Target, a bacterial DUF1257 domain-containing protein: MSHFTRVQTVIRDQILLEDTLRQLHHRYQAGERVPIRGYQGNTEYGQVVIDTGSQYDIGFQRQPDATFALCADWWGVRGNTTLREESFAQELNRTYAHLAVKQQVLEQGLIIEEERVLENGEIEILVCERF

Starting nanobody (VHH): QVQLQESGGGLVQAGGSLRLSCAASGNLFGLTIMGWYRQAPGKEREFVASITTGGSINYADSVKGRFTISRDNAKNTVYLQMNSLKPEDTAVYYCAVDNLFYLGVRVRYRYWGQGTQVTVSS

Modelled complex:
């Protein structure tokens, strides 16, 4: 009856995760124990939860190793939205990595000279030392 | 840490030739883009030419047919042969090298040389 799956991610920084979701135009809630809705009222709980516009949510659960796990009833999400697990995860990971690299570059005092999207959809960043 | 040393600049009459060299040392990756840029007084730095480890070359339109870029991968050295020089080629020429790597996105980490003066007199 419950089709919740839990998939490990490399995401550790909740602020960057939330920035990632905002950049991808996802509506979400953040808190200590936010419900993640599934099939027939089955419910999990997490710290960041996407509202898909359906009765099925996509959530992020902080794990003991300080990463977030992706938790969703993908049967319900697939049947009730345009979201698909593989493409969602790929876009999430790409955008998160992009923001993480930019934050790291700026924290090191480096300059981002250019940013562009390549023909294959990958992002390229040109960085140099400030001086 | 990558260090760049340009050489070969100087004063030359219009129509003459110069050859610039730039030797790179330090922590270079296996795949790089090496190139030349120039900055005339009161203007922004502009692209001149680039060449990848694999030999792919690009030129600015203003220098096509007159300038030739080449590199020696074993010496980590890039060259710019400048022929048919014009007064408007007068500038400080900067070498640049980009280390290429992947951290979830493609990164071009650019290092700059100190520059070498090229002056083309009428």
């Amino acid at each position: 009856m419950s089709h919740f799956t839990r998939v490990q991610t490399v995401i550790r920084d909740q602020i960057l995760l939330e920035d990632t979701l905002r950049q991808l135009h996802h509506r979400y809630q953040a808190g200590e124990r936010v419900p993640i809705r599934g099939y027939q009222g089955n419910t999990e709980y997490g710290q960041v939860v996407i509202d898909t516009g359906s009765q099925y949510d996509i959530g992020f659960q902080r794990q003991p190793d300080a990463t977030f796990a992706l938790c969703a009833d993908w049967w319900g999400v697939r049947g009730n939205t345009t979201l698909r697990e593989e493409s969602f995860a790929q876009e999430l990971n790409r955008t998160y990595a992009h923001l993480a690299v930019k934050q790291q570059v700026l924290e090191q005092g480096l300059i981002i000279e250019e940013e562009r999207v390549l023909e294959n959809g990958e992002i390229e960043i040109l960085v140099c030392e400030r001086f | 840490q990558v260090q760049l040393q340009e050489s070969g600049g100087g004063l030359v009459q219009a129509g003459g030739s110069l050859r610039l060299s730039c030797a790179a040392s330090g922590n270079l990756f296996g795949l790089t883009i090496m190139g030349w840029y120039r900055q005339a007084p009161g203007k922004e730095r502009e692209f001149v030419a680039s060449i990848t480890t694999g030999g792919s070359i690009n030129y600015a339109d203003s220098v096509k047919g007159r300038f030739t870029i080449s590199r020696d991968n074993a010496k980590n050295t890039v060259y710019l042969q400048m022929n048919s020089l014009k007064p408007e080629d007068t500038a400080v020429y900067y070498c640049a090298v980009d280390n290429l790597f992947y951290l979830g996105v493609r990164v071009r980490y650019r290092y700059w040389g100190q520059g070498t003066q090229v002056t083309v007199s009428s």

The site on the target combines a helix (Arg94, Ala97, His98, Val101), a strand running from Glu122 to Cys128, and nearby residues including Leu110, Arg116, Leu118 and Glu129. The binder's CDR3 lies along that strand, pairing with it through backbone hydrogen bonds. Residues are numbered sequentially along each chain, without an antibody numbering scheme. All structures and changes in binding are computed, not measured.

## Variant 1: D98S and V107T

In the binder's CDR3, Asp98 grazes target Leu126, and Val107 lightly touches target Ile125 and Val127. The predicted verdict on D98S with V107T is strongly detrimental, and no reliable pose emerges. Threonine may be too polar for those hydrophobic neighbours, or Asp98 may support the loop; the two effects cannot be separated.

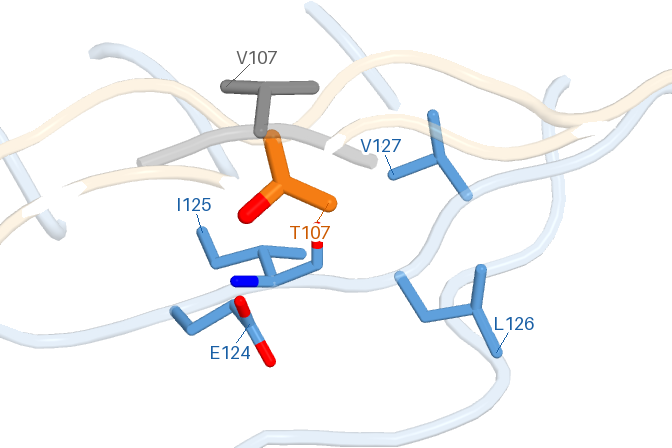
V107T, overlaid on the earlier pose near target Ile125 and Val127, with the old side chain gray, the new one orange and target residues blue. In every panel, a dashed line is a polar contact in that particular model; the text goes by what most predictions agree on, which may be fewer bonds.

## Variant 2: R110V

Binder Arg110 rests against target Leu126 and forms a backbone hydrogen bond with target Val127. R110V pushes predicted binding sharply downward, leaving the pose uncertain. Valine has the same backbone groups, so the loss probably reflects something arginine's side chain supplies.

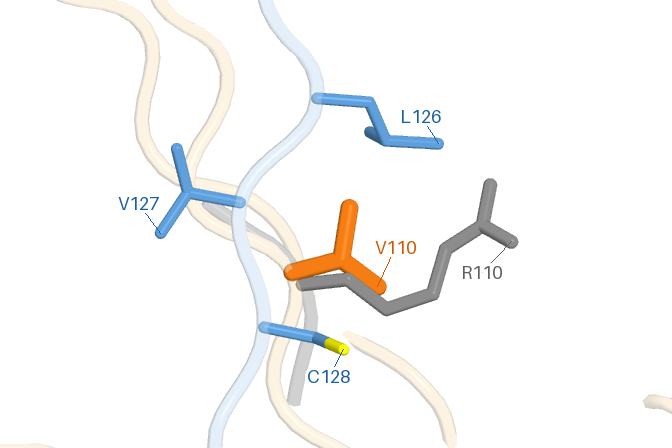
R110V beside target Leu126, Val127 and Cys128.

## Variant 3: R110M

R110M places a long, uncharged side chain at the same binder position, next to target Leu126. The mutation severely compromises predicted affinity, again without a dependable pose. Length alone appears insufficient, suggesting a role for arginine's charged, hydrogen-bonding tip that the contacts do not reveal.

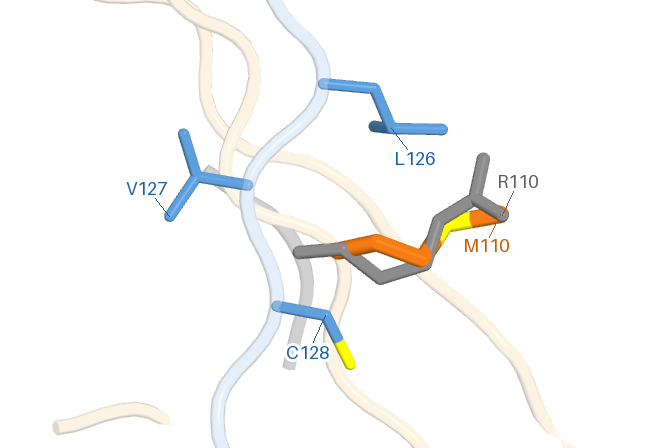
R110M beside target Leu126, Val127 and Cys128.

## Variant 4: V105I

Binder Val105 sits between the target's helix and strand, against His98, Val101, Ile123 and Ile125. V105I is predicted to be beneficial and is carried forward. Isoleucine touches the same four residues, and its extra carbon probably fills this largely hydrophobic pocket more completely.

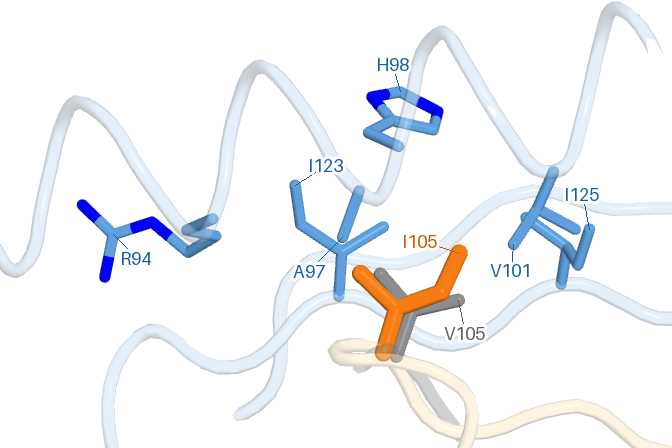
V105I among target His98, Val101, Ile123 and Ile125.

## Variant 5: Y109R

Binder Tyr109 lies against target Leu110 and Val127. Y109R moves predicted binding upward and joins V105I in the best design so far. Arginine keeps both contacts and adds a salt bridge to target Glu129, the likely source of the gain.

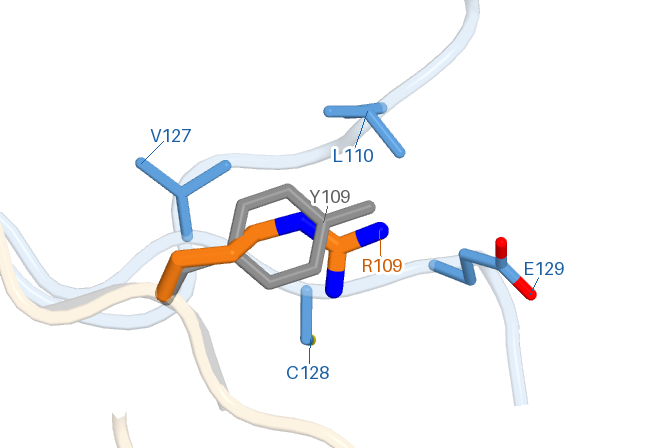
Y109R near target Leu110, Val127 and Glu129.

## Variant 6: Y102G

Tyr102, in the binder's CDR3, only brushes target Glu122. Y102G greatly weakens predicted affinity, and no trustworthy pose is found. So light a contact hardly explains the loss; replacing a large ring with flexible glycine may destabilise the loop.

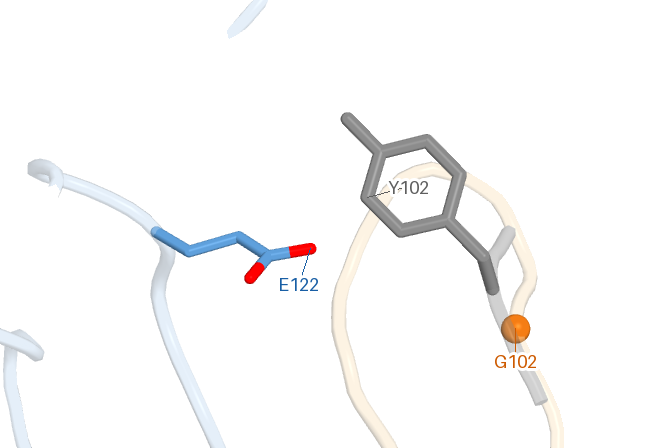
Y102G near target Glu122.

## Variant 7: G104E

Binder Gly104 makes faint contact with Arg94 and Ala97 on the target's helix. For G104E, the computed verdict is highly detrimental, with the pose unresolved. Despite the nearby positive charge, glutamate may lack room, or the loop may need a backbone conformation that favours glycine.

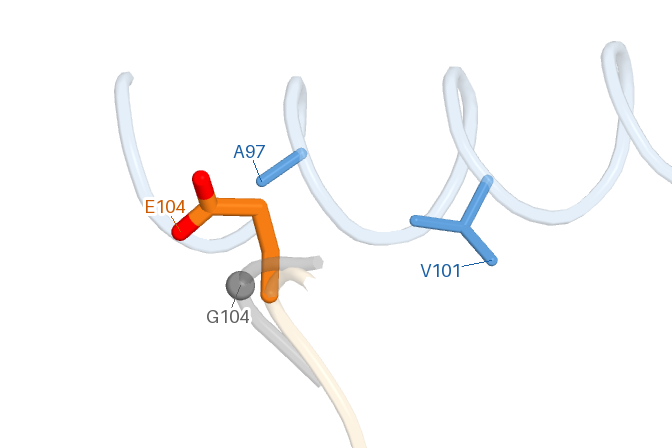
G104E near target Ala97 and Val101.

## Variant 8: L103N and R109Y

Binder Leu103 leans on target Val101, while binder Arg109 contacts target Leu110, Val127 and Glu129. Together, L103N and R109Y lower predicted binding. Asn103 only skims target Ala97 and Val101, and Tyr109 retains just the Val127 contact. Losing the salt bridge plausibly contributes, in line with variant 5, but the cost of L103N is not isolated.

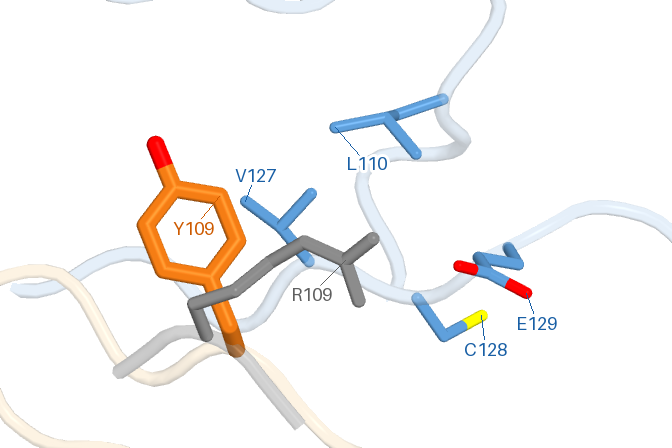
R109Y near target Leu110, Val127 and Glu129.

## Variant 9: R106T

Binder Arg106 touches target Leu118, forms a salt bridge with target Glu124, and makes backbone hydrogen bonds to target Ile123 and Ile125. R106T leaves predicted affinity about the same and is not retained. Threonine keeps the backbone bonds and packs against Glu124, suggesting that the salt bridge is dispensable.

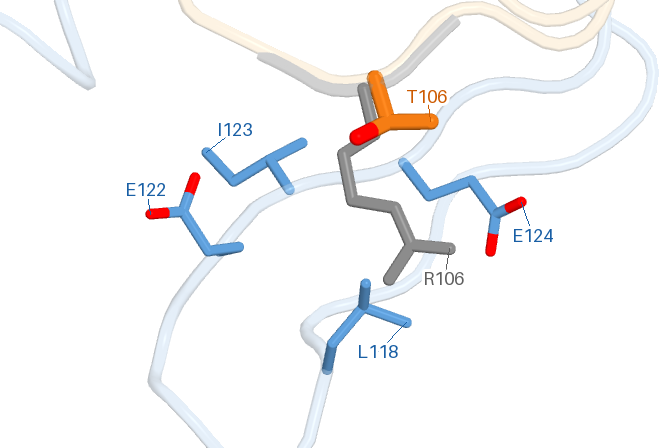
R106T near target Leu118, Glu122, Ile123 and Glu124.

## Variant 10: R106N

R106N replaces the same binder arginine, the partner of target Glu124, with a short amide. The predicted effect is detrimental. Asn106 keeps the strand pairing and adds hydrogen bonds to target Glu122 and the Ile123 backbone, while binder Val107 gains contact with target Val127. These additions do not explain the decline, though asparagine's lower preference for strands might.

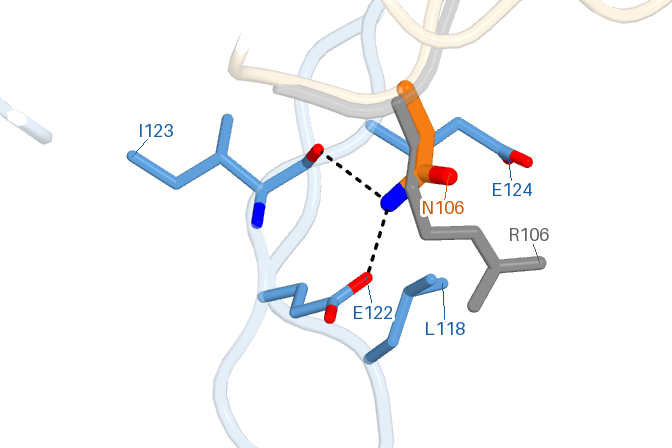
R106N near target Leu118, Glu122, Ile123 and Glu124.

## Variant 11: I105F

In the best design so far, binder Ile105 nestles against target Ala97, His98, Val101, Ile123 and Ile125. I105F drives predicted binding far downward. Phenylalanine loses Val101 and Ile125, and binder Val107 shifts from target Ile125 to Val127. The rigid ring seems to fit poorly in a pocket suited to branched aliphatic side chains.

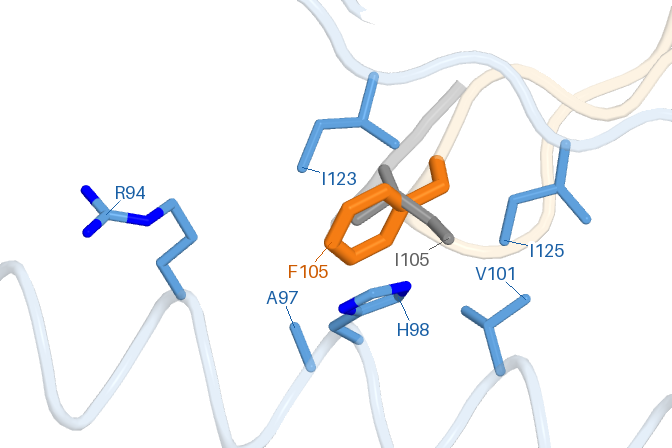
I105F among target Ala97, His98, Val101, Ile123 and Ile125.

## Variant 12: F101K and R106L

Phe101, in the binder's CDR3, has no stable target contact, whereas binder Arg106 meets target Leu118 and Glu124. F101K with R106L boosts predicted affinity, and both are carried forward. Lys101 also makes no lasting contact. Leu106 gives up Leu118 and the salt bridge but preserves the backbone bonds and packing on Glu124, and binder Tyr102 now packs against and hydrogen-bonds to target Glu122. This comparison alone cannot credit either mutation.

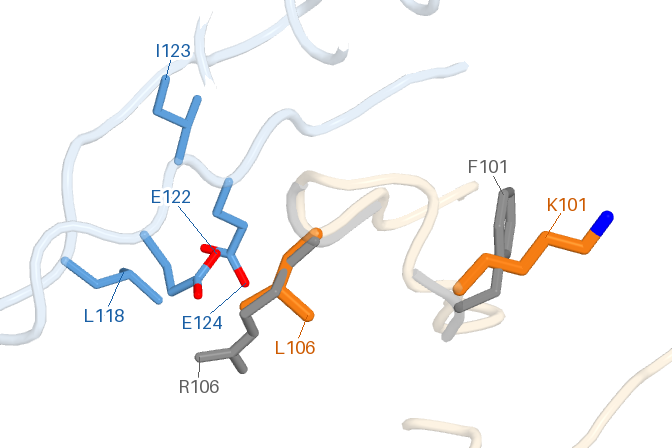
R106L, made together with F101K, near target Leu118, Glu122, Ile123 and Glu124.

## Variant 13: I33E

Ile33, in the binder's CDR1, makes no persistent contact with the target. I33E is predicted to be strongly detrimental. Glu33 does not engage the target either, and binder Tyr102 loses its contacts with target Glu122. The effect is probably indirect, perhaps because a charge here disturbs the packing that supports CDR3.

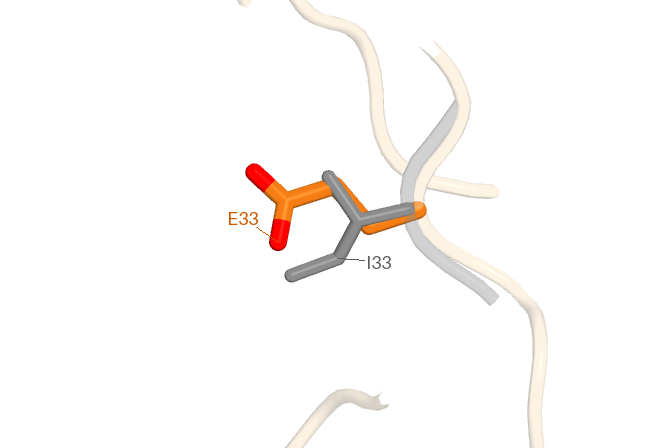
I33E, with the old binder overlaid on the new pose and no target residue close enough to be drawn.

## Variant 14: G104A and I105K

Binder Gly104 grazes target Arg94, Ala97 and Glu122, and binder Ile105 occupies the hydrophobic pocket. G104A with I105K sends predicted binding steeply downward, with no credible pose. Burying lysine's charge is likely to be costly, but alanine could also crowd or strain the loop.

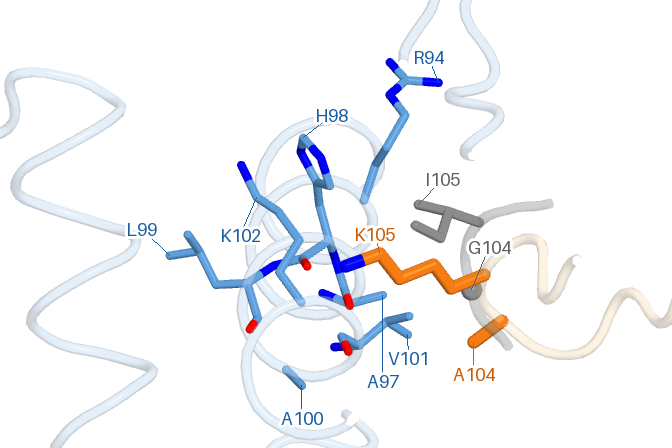
I105K, made together with G104A and overlaid on the earlier pose, near target Arg94, Ala97, His98 and Val101.

## Variant 15: L103I and I105E

Binder Leu103 and Ile105 both touch target Val101, and Ile105 also meets target His98, Ile123 and Ile125. L103I with I105E severely reduces predicted affinity and yields no convincing pose. A charge in the pocket is again a plausible cause, although L103I is not tested alone.

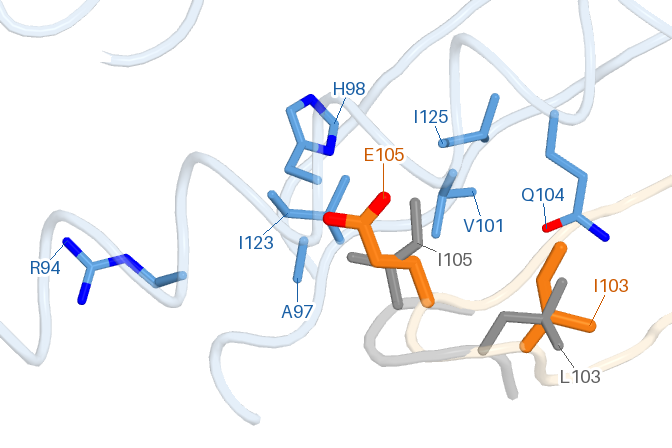
I105E, made together with L103I, among target His98, Val101, Ile123 and Ile125.

## Variant 16: I57T

Ile57, in the binder's CDR2, has no sustained target contact. I57T is predicted to be inconsequential and is not kept. Thr57 is likewise out of contact, yet binder Tyr102 disengages from target Glu122 and binder Arg108 stops packing on target Glu124. The Tyr102 contacts therefore seem expendable, and their loss is unlikely to explain I33E by itself.

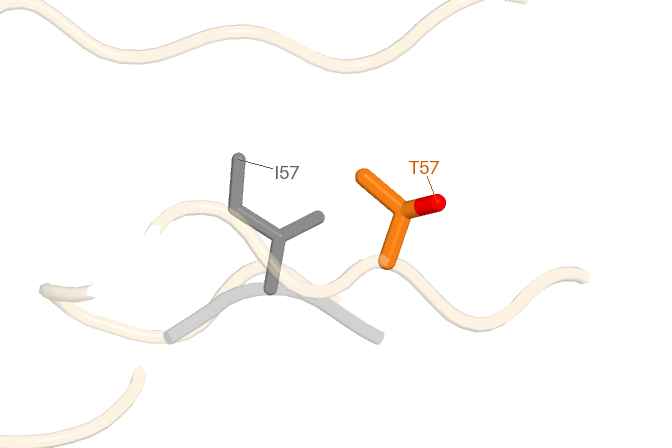
I57T, with no target residue close enough to be drawn.

## Variant 17: F29E

Phe29, in the binder's CDR1, does not consistently touch the target. F29E leaves predicted binding essentially level and is not adopted. Glu29 also stays clear of the target, and this position appears to tolerate a charge better than binder position 33.

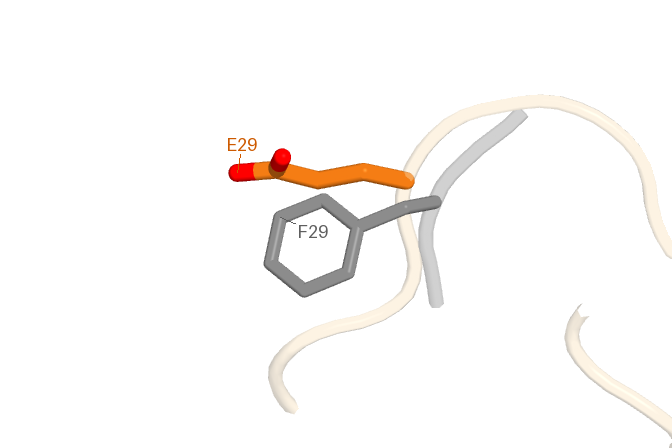
F29E, with no target residue close enough to be drawn.

## Variant 18: L106R

Binder Leu106 packs against target Glu124 and pairs with the backbone of target Ile123 and Ile125. Restoring arginine with L106R greatly compromises predicted affinity, even though the Glu124 salt bridge and Leu118 contact return. This isolates leucine's advantage when binder Lys101 is present. The contacts do not account for it, but arginine may overload an already positive CDR3.

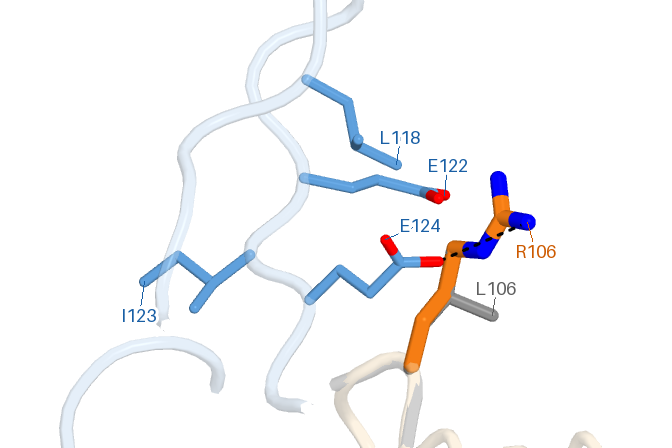
L106R near target Leu118, Glu122, Ile123 and Glu124.

## Final design

The best design overall is variant 12, which carries F101K, V105I, R106L and Y109R: QVQLQESGGGLVQAGGSLRLSCAASGNLFGLTIMGWYRQAPGKEREFVASITTGGSINYADSVKGRFTISRDNAKNTVYLQMNSLKPEDTAVYYCAVDNLKYLGILVRRRYWGQGTQVTVSS

Its predicted binding is far better than that of the starting design, and its interface is modelled with confidence. Beyond CDR3, binder framework residues Arg45 and Trp112 rest against target Phe131.

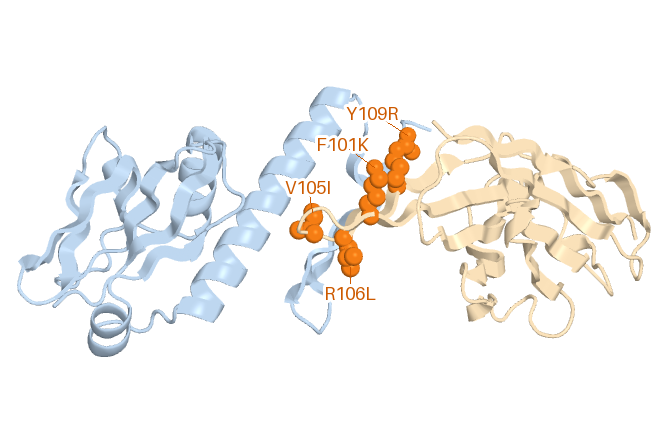
The final complex, with the target pale blue, the binder pale orange and the side chains that differ from the start as orange spheres.

## What the target wants from a binder

The predictions favour a CDR3 that extends the target's sheet, with binder positions 106, 108 and 110 hydrogen-bonding to the backbone of target Ile123, Ile125 and Val127. Binder position 105 does best with isoleucine in the pocket between helix and strand. Phenylalanine fits poorly there, and charged residues look unfavourable, though they are tested only alongside other mutations.

Arginine is favoured at binder position 109, where it reaches target Glu129, and at 110, beside target Leu126. At binder position 106, leucine is preferred to arginine when Lys101 is present, and asparagine is disfavoured, so extra salt bridges or hydrogen bonds do not guarantee a gain.

The predictions also favour keeping binder Gly104, Tyr102 and Ile33, which touch the target lightly or not at all but may shape the loop. Keeping binder Asp98, Leu103 and Val107 is prudent, on the weaker evidence of paired mutations. The substitutions tried at binder positions 29 and 57 make little predicted difference.